# Shaping a minibinder against EspR, swap by swap

Our starting design was an 85-residue minibinder, and it sat uneasily: it had no reliable predicted position on its target, the bacterial nucleoid-associated protein EspR. Every structure and every effect on binding here came from prediction, and none from a laboratory test.

The target sequence: MSKTFAARLNRLFDTVYPPGRGPHTSAEVIGALKAEGVTMSAPYLSQLRSGNRTNPSATTMTALANFFRIKPAYFTDDEYYEKLDKELTWLASMRDEGVRRIAARTVGLSQESQQDLAQKVDELRRRENLDG

The starting binder: GKKAEKILEKAKKLAKELANEAIKDKNINPSPEVLGLAFEDVIQRKYEPEINEIEDEKERKELIKQINAASEEQGKHVVEEKAKQ

In silico complex, binder last:
Amino acid sequence: MSKTFAARLNRLFDTVYPPGRGPHTSAEVIGALKAEGVTMSAPYLSQLRSGNRTNPSATTMTALANFFRIKPAYFTDDEYYEKLDKELTWLASMRDEGVRRIAARTVGLSQESQQDLAQKVDELRRRENLDG
Amino acid sequence: GKKAEKILEKAKKLAKELANEAIKDKNINPSPEVLGLAFEDVIQRKYEPEINEIEDEKERKELIKQINAASEEQGKHVVEEKAKQ
Repeated sequence: MSKTFAARLNRLFDTVYPPGRGPHTSAEVIGALKAEGVTMSAPYLSQLRSGNRTNPSATTMTALANFFRIKPAYFTDDEYYEKLDKELTWLASMRDEGVRRIAARTVGLSQESQQDLAQKVDELRRRENLDG
Repeated sequence: GKKAEKILEKAKKLAKELANEAIKDKNINPSPEVLGLAFEDVIQRKYEPEINEIEDEKERKELIKQINAASEEQGKHVVEEKAKQ
């Protein structure tokens, strides 16, 4: 079952954003589109994101895709969407700076040592209440 | 300024290193756009302290834009090189 336009759009908000900060706000997107000559109201973008508007124009889809620097086919082609969605999951996993830093520093360690290190990281995260 | 030029030079070198590793890894085959996003994420996180030391906002934004462009170019390069294999 293919995902709705709203689901696809929110996926981009959730996964494609600048390093070291959180997801883009709708205001940022609207401002950036205006700078490129595309006007979009905050209520309209909110309706797209909630699913209350389900058939945006090709111009709207292209503008949003360009903001996130992906192809508009993401919104219109189910095969391309499914391929890219898996790749966006991979991108999101790379954002765990702690895991990447530890992995790079554990090159050459045995598998047992790497598992011990991962366990110690989990203990510290629980102690600092970071896992939720 | 000279500081931004130094950071950009290091960023371009790192982008090439990341691309070379991606070319070697038979399990990596993302779209060039996703590779570019991944490369710029790694590069900007590595050089974030130096980038933030640039006080002029316009210069800092231009540097980030150039890093992103270099990352995008290297993402395309990976796909092109893998097509030759």

Each variant carried one swap and was compared with the best binder up to that point, which we will call the working design.

## 1. p.Glu40Ser

We began in the binder's second helix, where Glu40 became serine. With no dependable starting pose, the glutamate had no partners we could name.

Once the binder underwent p.Glu40Ser, its complex with the target was predicted to form far more readily, and this became the working design. A pose emerged, yet Ser40 made no consistent contact with the target, so its contacts did not explain the gain. Perhaps the longer, charged side chain had been in the way.

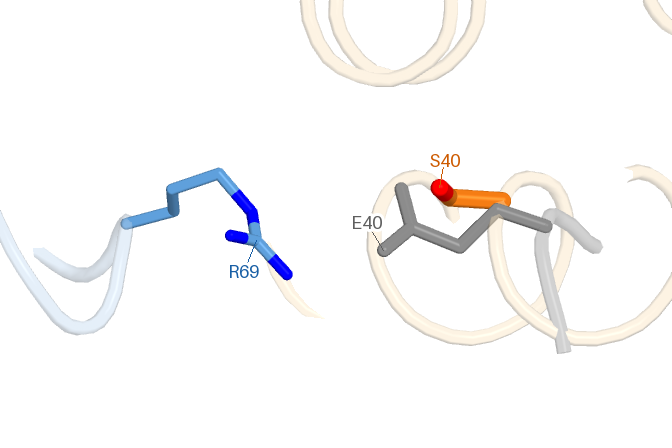
The p.Glu40Ser swap beside target Arg69, with the old side chain in gray, the new one in orange and the target in blue. Throughout, dashed lines are the polar contacts of just the one model drawn; some don't hold up in repeat predictions, and the text doesn't count them.

## 2. p.Asn68His

In the binder's third helix, Asn68 rested against target Arg69. This variant gave it a histidine ring.

The verdict on p.Asn68His was much worse predicted binding, so asparagine stayed. The binder no longer found a convincing position. Possibly the ring fitted poorly beside the arginine, where a compact amide had been comfortable.

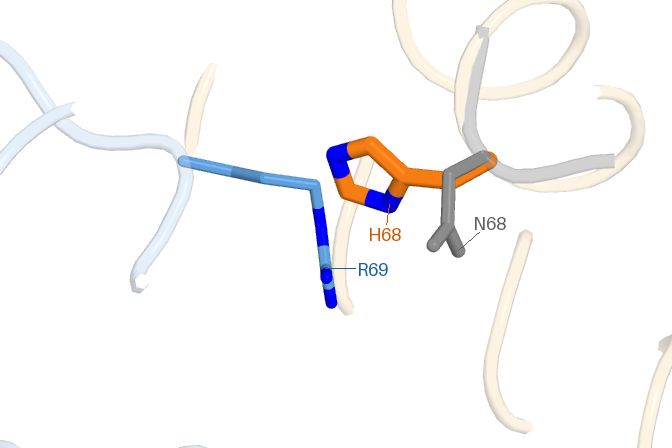
The p.Asn68His variant laid onto the earlier pose, with target Arg69.

## 3. p.Asn68Gly

The same binder asparagine, lying against target Arg69, was next replaced by glycine, which has no side chain.

Put simply, p.Asn68Gly made the binder stick far less tightly in the model, and it was dropped. Again the pose became uncertain. Making room was apparently no help: glycine gave up the side-chain contact and may also have loosened the helix.

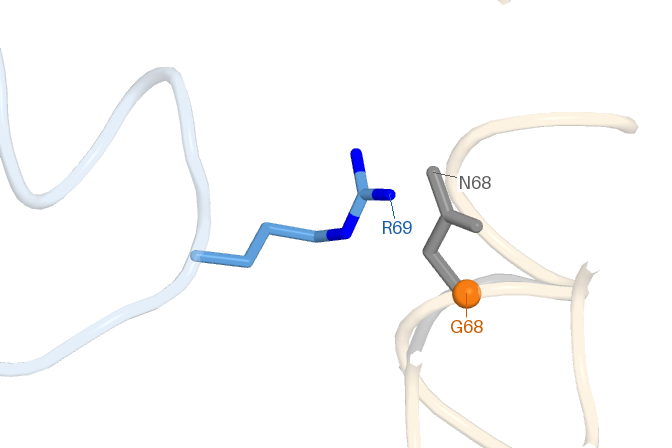
The p.Asn68Gly variant superposed on the earlier pose, next to target Arg69.

## 4. p.Ala38Val

Back on the second helix, binder Ala38 nestled against target Trp90 and Met94. Valine added two methyl groups there.

Honestly, the p.Ala38Val mutant looked like a step backward in the prediction, and we kept alanine. Val38 still touched the target's Met94 but lost Trp90. A branched side chain was probably too bulky to let the helix lie as close to that ring.

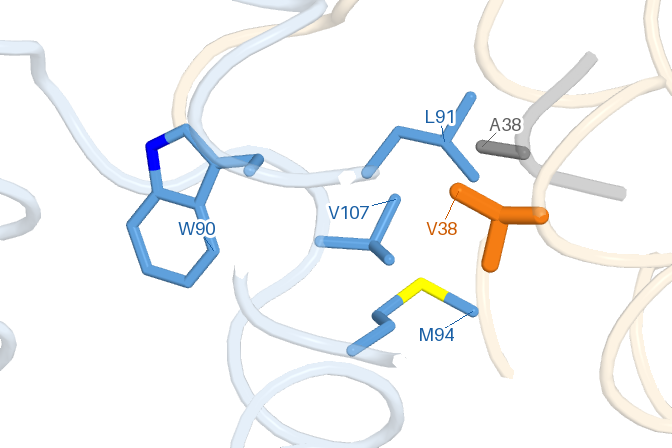
The p.Ala38Val swap among target Trp90, Leu91, Met94 and Val107.

## 5. p.Leu37Phe

Next door, binder Leu37 reached target Val16, Arg69 and Leu91. Phenylalanine kept the position hydrophobic while making it larger and stiffer.

The p.Leu37Phe mutant was expected to bind much less avidly than the working design, and it was set aside. No trustworthy pose remained. This suggested that shape mattered in this hollow, with a flat ring a poor substitute for leucine's branched tip.

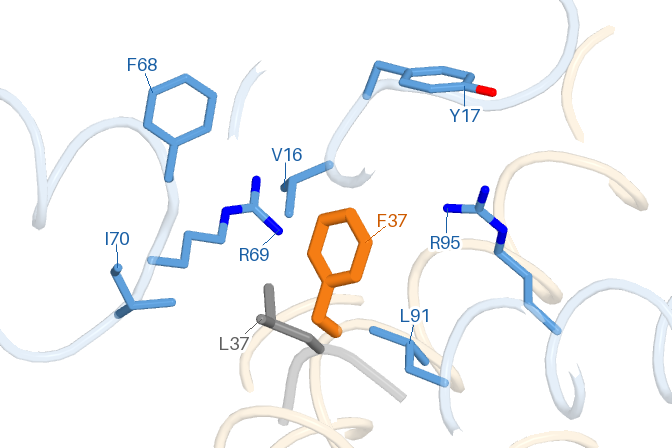
The p.Leu37Phe swap with nearby target residues, including Val16, Arg69, Ile70 and Leu91.

## 6. p.Val34Ala

Binder Val34, about a helical turn earlier, pressed against target Leu84, Glu87 and Trp90. Here it was trimmed to alanine.

With p.Val34Ala in the binder, the complex was predicted to form far less readily, so valine remained. The model could not place this variant with any assurance. A lone methyl group likely left too much of that largely hydrophobic patch unfilled.

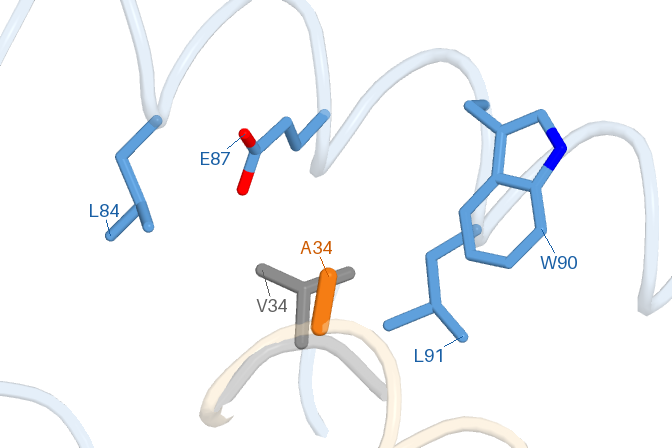
The p.Val34Ala variant laid onto the earlier pose, with target Leu84, Glu87, Trp90 and Leu91.

## 7. p.Asn68Trp

We returned to binder Asn68 and its contact with target Arg69, this time with tryptophan, whose broad ring can stack on an arginine.

The model's assessment of p.Asn68Trp was far weaker binding, and the working design stood. There was no settled pose in which to look for stacking. With histidine, glycine and tryptophan all faring badly, the site seemed to prefer a modest polar side chain.

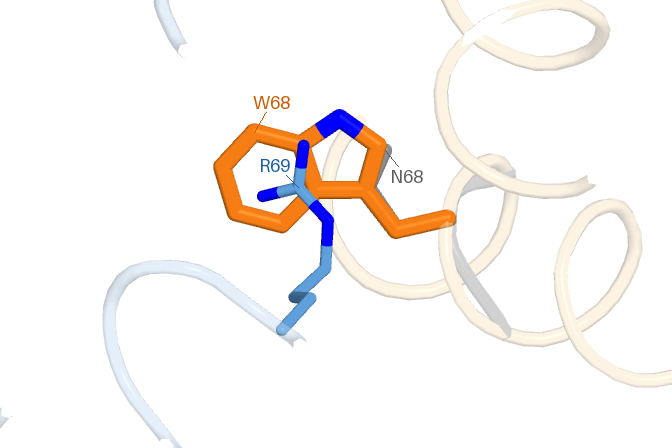
The p.Asn68Trp variant placed on the earlier pose, beside target Arg69.

## 8. p.Glu33Tyr

Early in the second helix, binder Glu33 lay against target Lys71 and Leu84 and hydrogen-bonded to target Tyr80. It was exchanged for tyrosine.

In plain terms, p.Glu33Tyr loosened the binder's predicted grip, and it was not kept. The pose moved, and Tyr33 lay against target Val16 and Arg69 instead, two partners that binder Leu37 lost. Binder Val34 traded target Leu84 for Leu91, while binder Ile28 and Leu35 picked up target Trp90. Those new contacts apparently could not repay the loss of the glutamate's polar anchor and the leucine's seat.

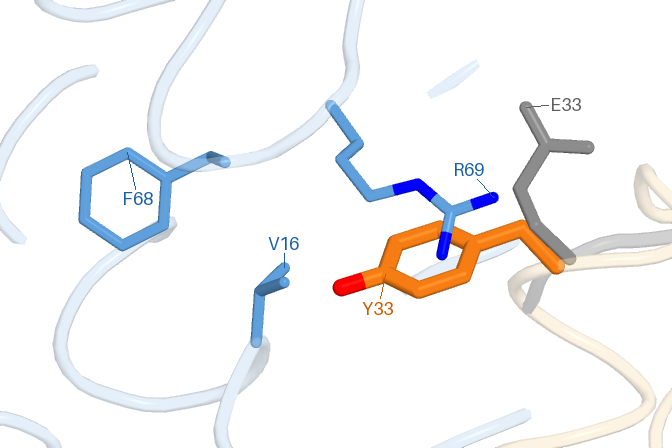
The p.Glu33Tyr swap, with the old binder laid onto the new pose near target Val16, Phe68 and Arg69.

## 9. p.Glu72Asp

On the third helix, binder Glu72 only grazed target Arg69. Aspartate kept the negative charge on a side chain one carbon shorter.

Frankly, the p.Glu72Asp mutant looked like a large predicted improvement, and it became the working design. Asp72 formed a salt bridge with target Arg69, and that arginine also gained hydrogen bonds to binder Ser40 and the backbone of binder Gly36. The shorter acid likely held the arginine where both helices could engage it. Notice that the charge had been there all along; what changed was its position.

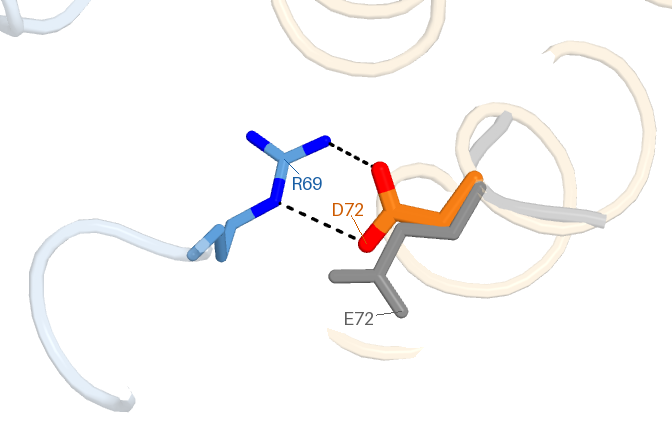
The p.Glu72Asp swap and target Arg69, with the old binder superposed on the new pose.

## 10. p.Pro30Leu

In the loop leading into the second helix, binder Pro30 touched target Glu87 and Trp90. This variant put leucine there.

The p.Pro30Leu mutant was expected to bind more avidly than the working design, and it took over that role. Leu30 met the same two target residues. Binder Glu33 gained a salt bridge to target Lys71 while ceasing to pack against target Tyr80 and Leu84, and binder Ala38 lost target Met94. That mixed exchange left the cause unclear, though a larger side chain or a freer loop may have suited the tryptophan.

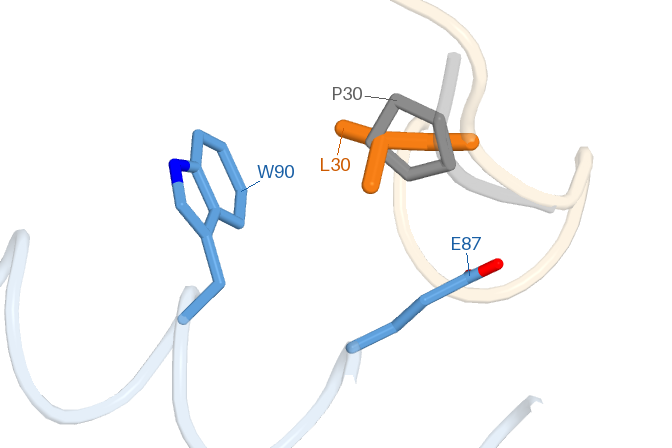
The p.Pro30Leu swap against target Glu87 and Trp90.

## 11. p.Glu33Asp

Binder Glu33 now lay against target Ile70 and Lys71, with a salt bridge to that lysine and a hydrogen bond to target Tyr80. It was shortened to aspartate.

When the binder took on p.Glu33Asp, the modelled complex formed less readily, so glutamate stayed. In a shifted pose, Asp33 kept the target's Ile70 and Tyr80 and touched Leu84, but it hydrogen-bonded to the backbone of Lys71 in place of the salt bridge. Glutamate's reach seemed useful here, so the shortening that helped at binder position 72 was no general rule.

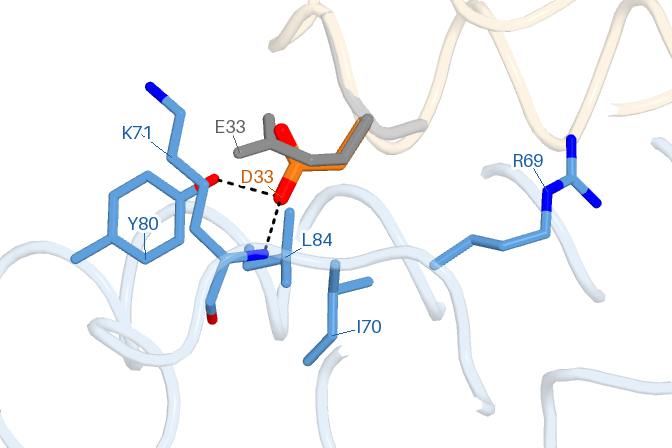
The p.Glu33Asp swap, with the old binder laid onto the new pose, near target Ile70, Lys71, Tyr80 and Leu84.

## 12. p.Leu37Phe

Binder Leu37 still sat against target Val16, Arg69 and Leu91. Phenylalanine was tried again, now with Asp72 and Leu30 in the binder.

The reading for p.Leu37Phe was worse predicted binding, and leucine was retained. This time a pose survived, though displaced, and Phe37 added target Ile70 and Leu88 to the leucine's partners. But binder Glu33 lost target Lys71, salt bridge included, and the backbone of binder Gly36 lost its hydrogen bond to target Arg69. The ring apparently made room for itself at its neighbors' expense.

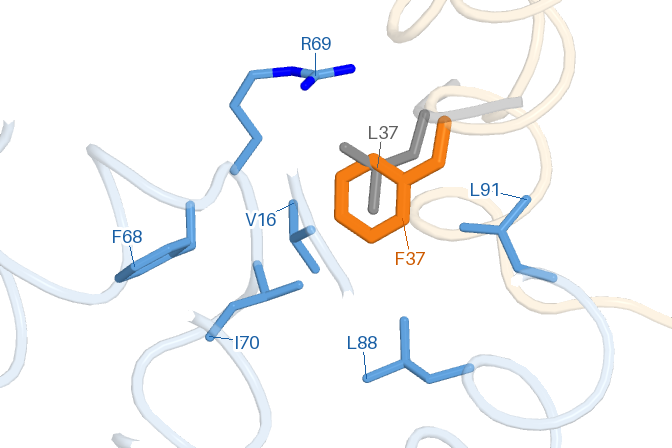
The p.Leu37Phe swap surrounded by target Val16, Phe68, Arg69, Ile70, Leu88 and Leu91.

## 13. p.Glu48Met

Farther along the second helix, binder Glu48 just brushed the target loop at Pro19 and Gly20. Methionine replaced its charge with a flexible, nonpolar chain.

Simply put, p.Glu48Met left the binder predicted to stick about as tightly as before, and it was not adopted. Met48 did settle onto both loop residues, and as the pose shifted, binder Asp41 reached target Met94. Extra packing at this probably exposed edge seemed to count for little.

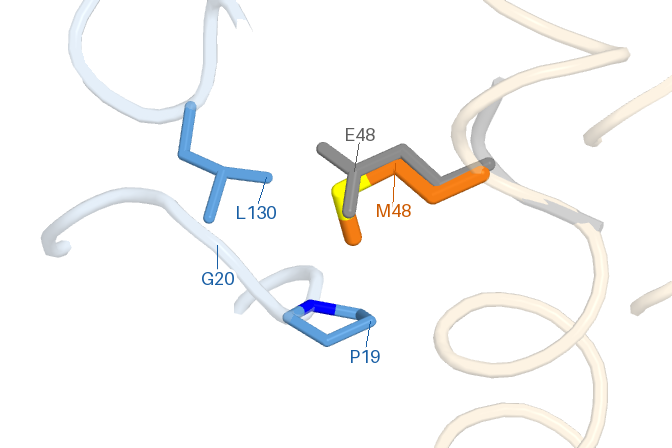
The p.Glu48Met swap with target Pro19, Gly20 and Leu130.

## 14. p.Leu30Tyr

Binder Leu30, in its loop against target Glu87 and Trp90, was changed to tyrosine.

In truth, the p.Leu30Tyr mutant looked like a wash in the model, and leucine stayed. Tyr30 kept both partners, while binder Glu33 regained packing with target Tyr80 and Leu84 and lost its salt bridge to target Lys71. The position seemed to accept either sizable side chain, and that salt bridge alone was unlikely to explain leucine's earlier advantage over proline.

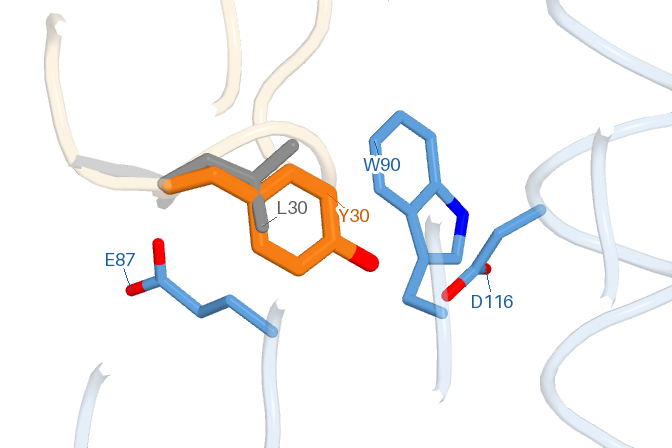
The p.Leu30Tyr swap, with the old binder laid onto the new pose, near target Glu87, Trp90 and Asp116.

## 15. p.Leu37Gly

Here binder Leu37 became glycine, removing the side chain that met target Val16, Arg69 and Leu91.

The p.Leu37Gly mutant was predicted to bind far less avidly than the working design and was discarded. It had no credible pose. Glycine presumably emptied the hollow and weakened the helix. Taken with phenylalanine, this pointed to a space that needed filling, and at about leucine's size.

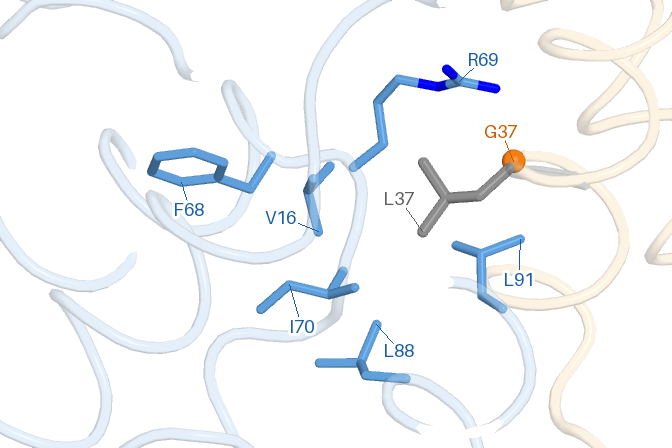
The p.Leu37Gly variant laid onto the earlier pose, with target residues including Val16, Arg69 and Leu91.

## 16. p.Asn68Glu

By now binder Asn68 both touched target Arg69 and hydrogen-bonded to it. Glutamate offered the arginine an opposite charge.

Given p.Asn68Glu, the binder was predicted to form its complex less readily, and asparagine held its place. Glu68 did pack against target Arg69 and form a salt bridge. However, the pose shifted, and binder Glu33 lost its salt bridge to target Lys71 while gaining packing with target Tyr80. With binder Asp72 already pairing with the arginine, a second, longer acid may have disturbed more than it added.

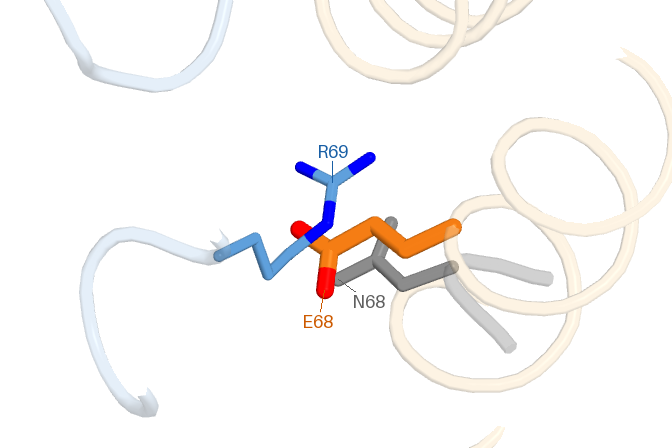
The p.Asn68Glu swap beside target Arg69.

## 17. p.Val34Lys

Binder Val34, against target Leu84, Glu87 and Trp90, was swapped for lysine, a long side chain that could in principle pair with the glutamate.

The computed verdict on p.Val34Lys was much poorer binding, so valine stayed. No dependable pose was found. Burying a charge between the target's leucine and tryptophan was probably too costly. Together with alanine, this suggested a need for compact hydrophobic bulk.

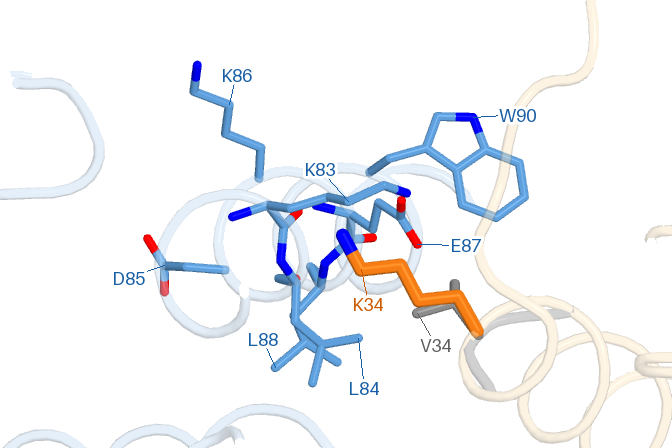
The p.Val34Lys variant laid onto the earlier pose, with target residues including Leu84, Glu87 and Trp90.

## What EspR asked of a binder

The best design overall was variant 10, carrying p.Glu40Ser, p.Glu72Asp and p.Pro30Leu. It had a confidently modelled interface and was predicted to bind far better than the start.

Its sequence: GKKAEKILEKAKKLAKELANEAIKDKNINLSPEVLGLAFSDVIQRKYEPEINEIEDEKERKELIKQINAASDEQGKHVVEEKAKQ

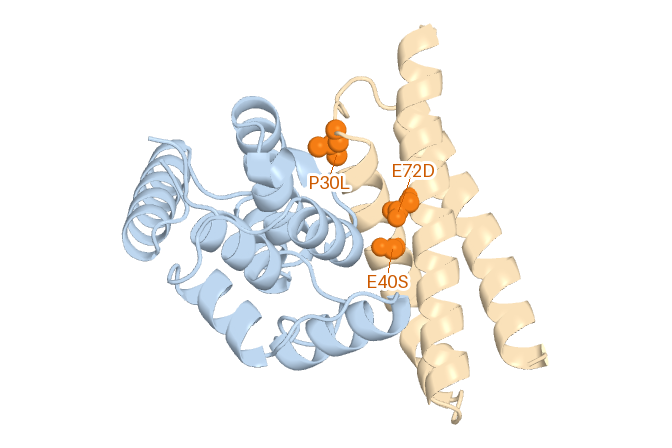
The whole final complex, with the target in pale blue, the binder in pale orange and the side chains that differ from the start as orange spheres.

The predictions favored a closely fitted hydrophobic strip on the binder's second helix: Val34 against target Leu84, Glu87 and Trp90, Leu37 against target Val16, Arg69 and Leu91, and little Ala38 against target Trp90. In the preceding loop, leucine or tyrosine served at position 30.

They also favored precisely placed polar groups. Target Arg69 was the hub, held by binder Asp72, Asn68, Ser40 and the Gly36 backbone, while binder Glu33 reached target Lys71 and Tyr80. Other modelled links went untested: binder Ser31 to target Glu87, binder Asp41 to target Arg95, and binder Lys65 to target Glu36.

What the predictions argued against was shrinking or charging binder position 34, emptying or enlarging 37, adding bulk at 38, and straying from Glu33 or Asn68. Throughout, a new contact was no guarantee of better predicted binding, especially when it displaced those already there.